# Nanobody variants against a gene transfer agent protein

Target, a gene transfer agent protein from Alphaproteobacteria (possibly a single domain): MSVSRELQTAILNALVADAGVGALVGDRIYDGMPSNGQYPCITVGPTDSFNEDLACVDARTETVQLDVWSRDQGRMGPCKDICDAVKDALHLADITLTQHALIRIRTGGIRVFRDADGITAHGVVTVEADLEEING

Starting binder, a 120-residue nanobody: QVQLVESGGGLVQPGGSLRLSCAASGFTFSDYPMTWVRQAPGKGPEWIAVIVGDYPNPRTDSTKGRFTISRDNAKNTLYLQMTSLKPEDTALYYCAKINYSPEEDFSSYRGPGTQVTVSS

Structure prediction before any mutation:
């Protein structure tokens, strides 16, 4: 299993298990934007990897963009509350992977905007994970 | 294809206990979080608990401490142990596989449910 897919799945599982996130979005946590999805929701994107081969160690930094979507007449506060819950669930979380060692996971930044429709708030949460391959 | 079949429901007196089972097939059971949801007449669905790996997480306060979600991966079976049952717990109970893909038919990821009726 690729590190990107393993990390994406681990993030999805951590969010669905978190009571704070669940209180705000229920089970509306996806690996892509739904065509007829309901608000609010969270989507977890594919990872972007940057290889940093140091000595005899296969080290990586993986970056994942999470998107948070809410609708409350264009108010951005509810979206920011969800982004904060995501940060609380993931920042420095002790997440177990099978084929890689997670050195550290952290949220890099939170940005919230109102979409062009004037009613949807969109939050972007950047997640960074430093990983080392166990078997290789 | 994913198949989930619930069993163990029935009529029970207030204060009683039941254990619901959900037999799963058509997917690698241990790879996916699982959940129990109930729906009472005239109400929307209520998410009771989720289990990720072997770690259960309650989702609703009204059943916290009375209902316990668990799984047996060797038997591909999800369980809900219910105790101290109340008339308010009367509902159709169904299990569901958590699915992160937004484009898949959600009805393919839950069973038809088992009725629990709590009455004197």
């Amino acid at each position: 299993m690729s590190v990107s897919r393993e990390l994406q799945t681990a993030i999805l599982n951590a969010l669905v298990a978190d009571a704070g996130v669940g209180a705000l979005v229920g089970d509306r946590i996806y690996d892509g934007m739904p065509s007829n999805g309901q608000y609010p929701c969270i989507t977890v994107g594919p990872t972007d990897s940057f290889n940093e081969d140091l000595a005899c160690v296969d080290a990586r930094t993986e970056t994942v963009q999470l998107d948070v979507w809410s609708r409350d007449q264009g108010r951005m506060g509810p979206c920011k509350d969800i982004c904060d819950a995501v940060k609380d669930a993931l920042h420095l979380a002790d997440i177990t992977l099978t084929q890689h060692a997670l050195i550290r996971i952290r949220t890099g930044g939170i940005r919230v905007f109102r979409d062009a429709d004037g009613i949807t708030a969109h939050g972007v949460v950047t997640v960074e994970a430093d990983l080392e391959e166990i078997n290789g | 294809q994913v198949q989930l079949v619930e069993s163990g429901g029935g009529l029970v007196q207030p204060g009683g206990s039941l254990r619901l089972s959900c037999a799963a097939s058509g997917f690698t059971f241990s790879d996916y979080p699982m959940t129990w949801v109930r729906q009472a007449p005239g109400k929307g669905p209520e998410w009771i608990a989720v289990i990720v790996g072997d770690y259960p997480n309650p989702r609703t306060d009204s059943t916290k401490g009375r209902f316990t979600i668990s799984r047996d991966n060797a038997k591909n079976t999800l369980y809900l142990q219910m105790t101290s049952l109340k008339p308010e717990d009367t509902a159709l109970y169904y299990c569901a596989k958590i699915n992160y893909s937004p484009e898949e038919d959600f009805s393919s990821y839950r069973g038809p449910g088992t009725q629990v009726t709590v009455s004197s």

The site on the target combines a helical surface, including L12, N13, V16 and A17, with loop residues from G26 to S35. The binder's CDR1 and CDR2 face the helix, its framework residue W47 rests on target D27, and its CDR3 spans helix and loop. Numbering is sequential along each chain and follows no antibody scheme.

All structures and outcomes here are computed, and none has been measured. Each trial alters the working design, meaning the best design so far, and is compared with it.

## Trial 1: Y100L+P102Y

Y100L+P102Y is likely to be very detrimental to binding, relative to the starting design. Binder Y100 originally lies against target L12, V16 and D31 and hydrogen-bonds to L12, N13 and D31, while binder P102 covers target Y30 and G32 to P34. The variant cannot be placed reliably, and the blame cannot be divided between the changes. Neither is kept.

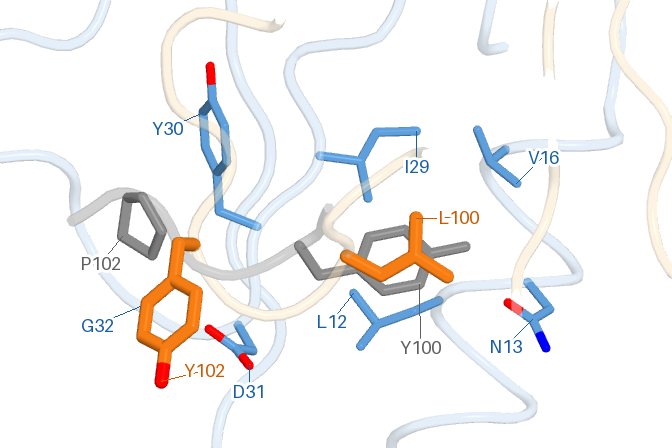
Y100L+P102Y laid onto the earlier pose, with old side chains gray, new ones orange and target residues, including L12, N13 and Y30, blue. Dashes in these pictures mark polar contacts in a single prediction; the text goes by what most predictions agree on, which may be fewer bonds.

## Trial 2: E103D+F106G

Carrying E103D+F106G, the binder is predicted to bind better. In CDR3, the shorter aspartate keeps the hydrogen bonds to target S35 and also packs against it, while glycine removes a ring that only grazed target D27. Binder Y100 gains contact with target I29. A closer fit of CDR3 may explain the gain, though neither change is isolated. Both enter the working design.

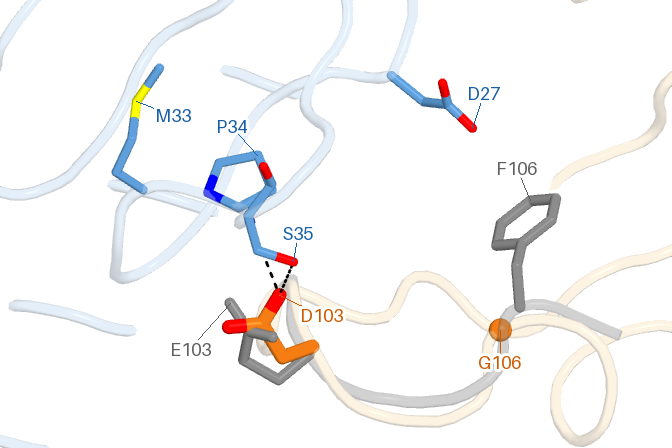
E103D+F106G with target D27, M33, P34 and S35.

## Trial 3: P33S

According to the prediction, the P33S variant binds far worse than the working design. Binder P33, in CDR1, sits against target N13 and V16, and with serine no dependable pose emerges. The small polar residue probably sacrifices both nonpolar contact and loop rigidity. Proline stays.

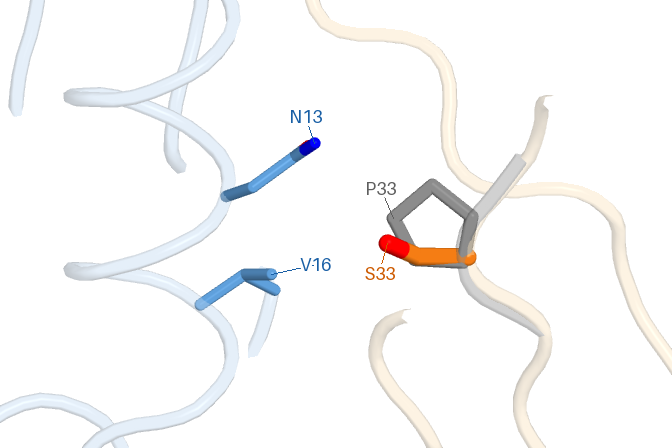
P33S overlaid on the earlier pose, beside target N13 and V16.

## Trial 4: P58V+P102M

The P58V+P102M mutant is expected to bind less avidly than the working design. In CDR2, valine loses proline's faint contact with target A19. In CDR3, methionine leaves target Y30, lies along G32, M33 and P34, and makes a backbone hydrogen bond to D31. Binder S108 gains a hydrogen bond to target D27, but binder D103 loses its bonds to target S35. Proline may hold CDR3 in a more suitable shape, although either change could be responsible. Both are dropped.

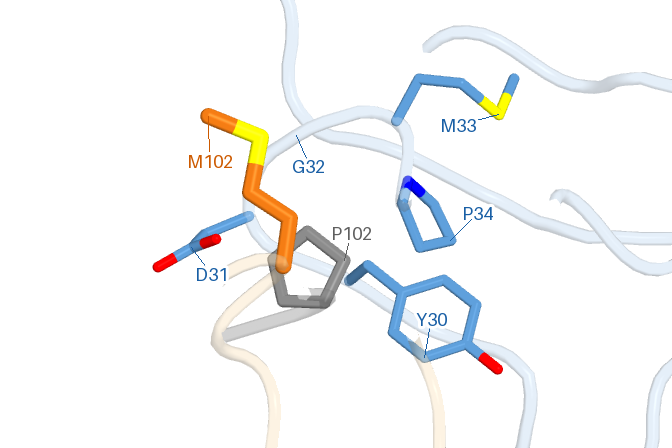
P102M with the target stretch from Y30 to P34.

## Trial 5: Y100M+P102L

Modelled in complex with the target, Y100M+P102L appears to be a much weaker binder. Its position on the target is uncertain. Methionine is hydrophobic but lacks tyrosine's ring and hydroxyl, so it plausibly cannot reproduce the packing and hydrogen bonding at target L12 and N13. Losing binder P102 may add to the cost. The working design stands.

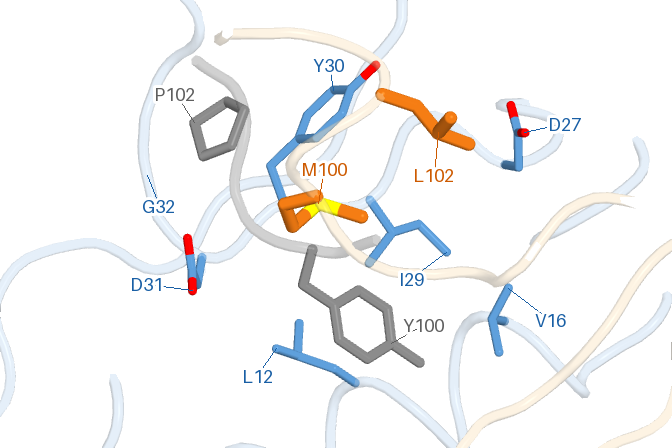
Y100M+P102L placed on the earlier pose, near target L12, V16, I29 and Y30.

## Trial 6: Y100L

In the Y100L variant, the predicted bond with the target is far weaker than in the working design. This change alone is enough to leave the binder without a convincing pose. Tyrosine packs against target L12, N13 and I29 while hydrogen-bonding to the helix, and leucine presumably lacks both the reach and the polar tip to do the same. Tyrosine is retained.

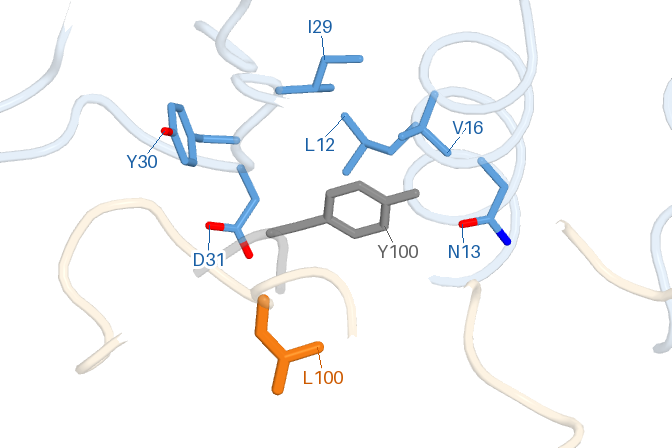
Y100L superimposed on the earlier pose, among target L12, N13, I29 and D31.

## Trial 7: S101K+P102M

S101K+P102M is predicted to harm binding severely. In the working design, binder S101 brushes target D31 and binder P102 rests on target Y30 and P34, whereas the variant has no trustworthy placement. Lysine could in principle pair with the target's aspartate, but long, flexible side chains may fit this part of CDR3 poorly. Neither change is adopted.

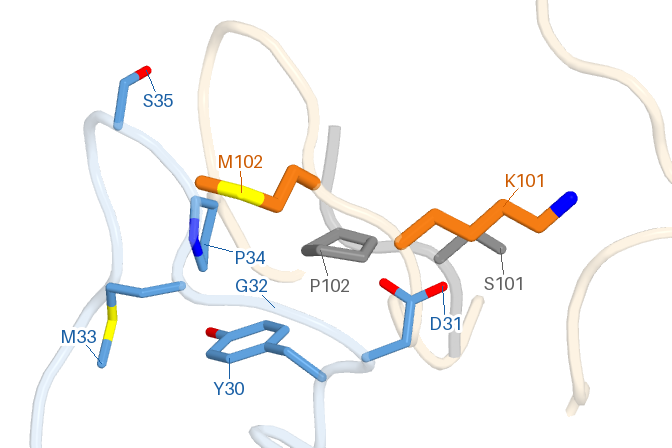
S101K+P102M with target residues Y30 to S35.

## Trial 8: V50L+Y100H

With V50L+Y100H, the binder is computed to bind far worse than the working design. No clear docking arrangement results. Histidine is aromatic and polar but shorter than tyrosine, so it may fail to reach the backbone of target L12 and N13. In CDR2, leucine could also crowd the spot where binder V50 meets target V16. The pair is discarded.

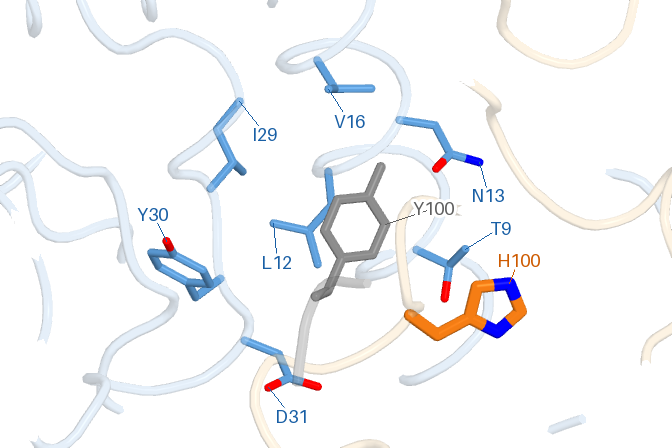
Y100H laid onto the earlier pose, near target T9, L12, N13 and V16.

## Trial 9: Y55K

The prediction has the Y55K variant binding better than the working design. Neither residue at this CDR2 position makes lasting contact with the target, and the only new contact is between binder Y100 and target Y30. The local contacts do not explain the gain, which might come from charge or loop shape. Y55K is carried forward.

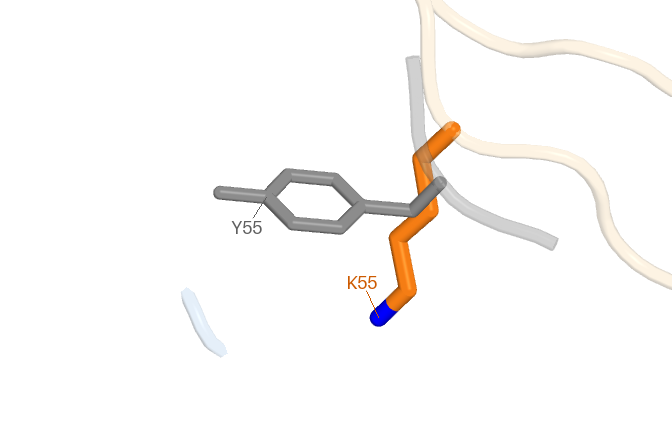
Y55K, with no target residue close enough to be drawn.

## Trial 10: Y100L+D103T

The Y100L+D103T mutant should, by prediction, bind less avidly than the working design. Leucine keeps only a contact with target Y30, and threonine gives up aspartate's hold on target P34 and S35. The binder shifts: its P102 leaves target Y30 and P34, while its V52 and I98 meet target V16 and D27, respectively. These new contacts apparently cannot make up for those lost, including tyrosine's hydrogen bonds. Neither change is kept.

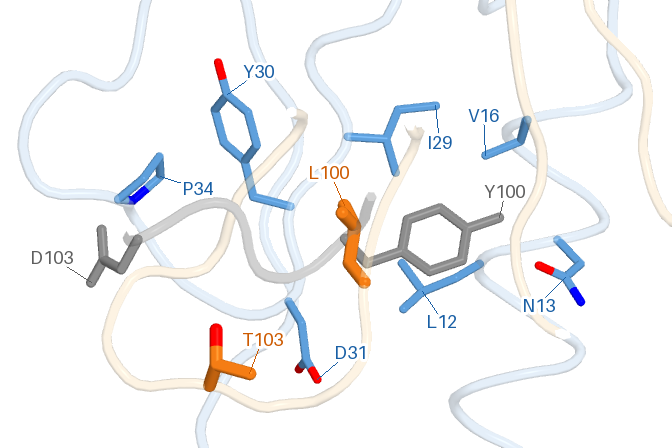
Y100L+D103T with target L12, N13, Y30 and P34.

## Trial 11: V52T

The modelled V52T variant is seemingly a much weaker binder. Valine in CDR2 touches target N13 and A17, whereas threonine touches only N13. The two are nearly the same size, so the likely cost is putting a hydroxyl where a methyl group met the helix, though the contacts change little for so large a drop. Valine stays.

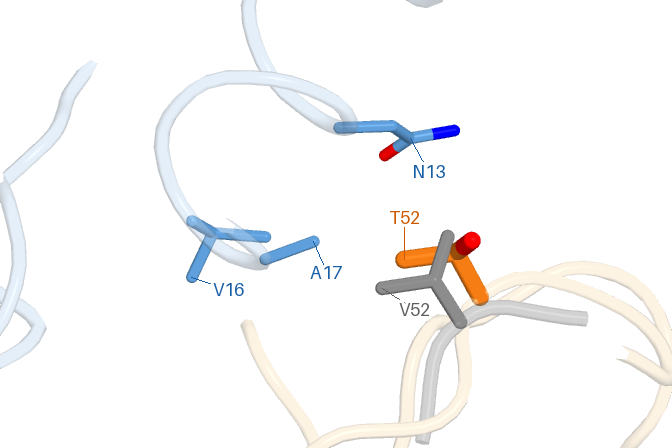
V52T beside target N13, V16 and A17.

## Trial 12: R59K+Y100V

In the R59K+Y100V variant, the computed interaction is far weaker than in the working design. Binder R59, in CDR2, hydrogen-bonds to the backbone of target V16 and lies against D18 and A19, but the variant's contacts are too uncertain to describe. Given the other replacements of binder Y100, the short valine is the likelier culprit, although lysine is not tested alone. Both are set aside.

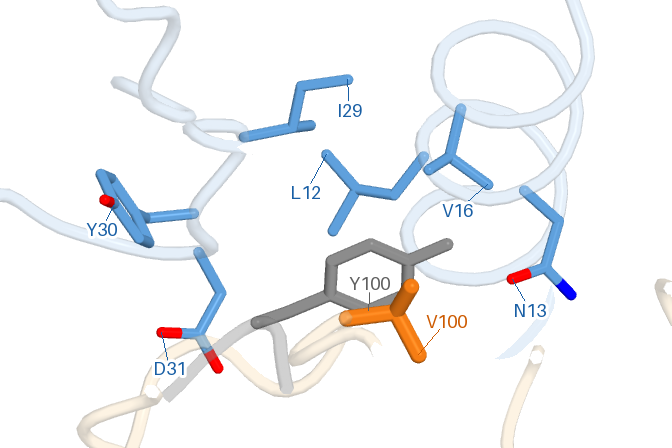
Y100V overlaid on the earlier pose, among target L12, N13, V16 and I29.

## Trial 13: V52H

V52H is expected to be highly detrimental to binding. It puts a larger, polar ring where valine fits against target N13 and A17, and no reliable complex is obtained. Together with V52T, this suggests that the position needs a compact, nonpolar side chain. The working design is unchanged.

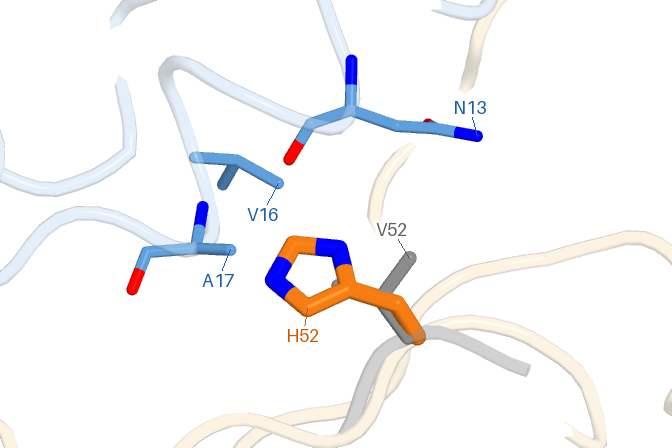
V52H placed on the earlier pose, beside target N13, V16 and A17.

## Trial 14: N57E

Carrying N57E, the binder is predicted to bind worse than the working design. Both residues at this CDR2 position rest on target A17. Elsewhere, binder V50 gains contact with target V16, and binder D103 loses its hydrogen bonds to target S35. An added negative charge may be unwelcome at a site containing target D18, but the contacts do not establish a cause. Asparagine remains.

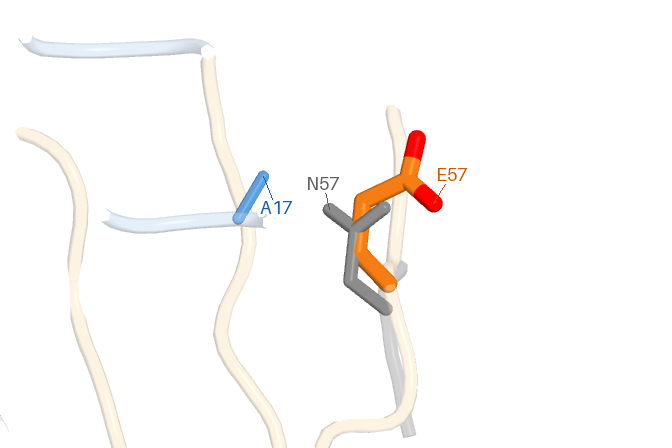
N57E next to target A17.

## Trial 15: S101I+P102L

According to the prediction, S101I+P102L binds worse than the working design. Serine here hydrogen-bonds to target D31, whereas isoleucine merely leans on it. Leucine preserves proline's contacts with target Y30 and P34, yet binder D103 loses its bonds to target S35. The missing hydroxyl, a looser CDR3, or both may account for the decline. Neither change is retained.

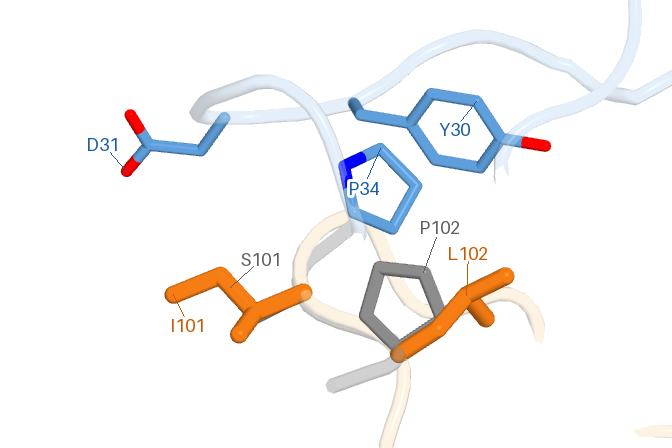
S101I+P102L with target Y30, D31 and P34.

## Trial 16: R59F+D103N

The R59F+D103N mutant is expected to bind more avidly than the working design. Phenylalanine gives up arginine's hydrogen bond to target V16 but extends the packing from D18 and A19 to include A17 and G22. Asparagine lets go of target P34 and S35, and binder Y100 loses contact with target Y30. The ring's broader coverage may outweigh these losses, although removing aspartate's charge could also help. Both changes are kept.

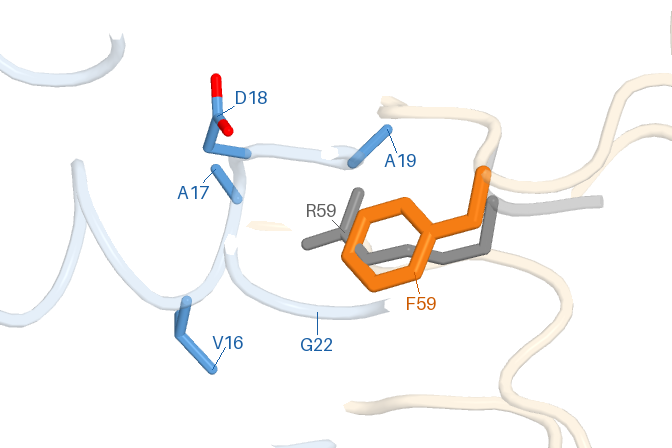
R59F with target V16, A17, D18, A19 and G22.

## The final design

The best design overall: QVQLVESGGGLVQPGGSLRLSCAASGFTFSDYPMTWVRQAPGKGPEWIAVIVGDKPNPFTDSTKGRFTISRDNAKNTLYLQMTSLKPEDTALYYCAKINYSPNEDGSSYRGPGTQVTVSS

Relative to the start, it carries Y55K+R59F+E103N+F106G. It is predicted to bind far better, with a confidently modelled interface.

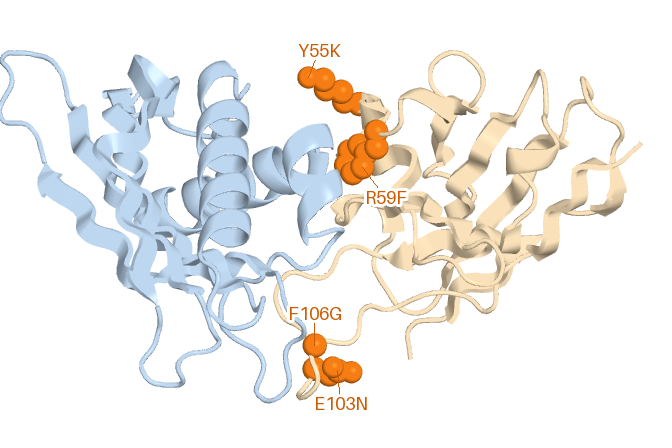
The whole final complex, with the target pale blue, the binder pale orange and side chains that differ from the start as orange spheres.

## What this target wants from a binder

The predictions favor tyrosine at binder position 100, packed among target L12, N13, V16 and I29 and hydrogen-bonded to L12, N13 and D31. Beside it, they favor a small polar S101 against target D31 and a rigid P102 against target Y30 and P34, though these two positions are only ever changed in pairs of substitutions.

Along the target's helical surface, they favor compact nonpolar side chains at binder P33 and V52, a neutral N57, and an aromatic F59, tested only alongside D103N. Binder W47, V50 and I98 supply further packing. Lysine is preferred to tyrosine at binder position 55, outside the interface, and hydrogen bonds to target S35 appear dispensable in the final design.

The predictions argue against replacing binder Y100, giving up either contacting proline, adding polarity or polar bulk at position 52, and placing glutamate at position 57.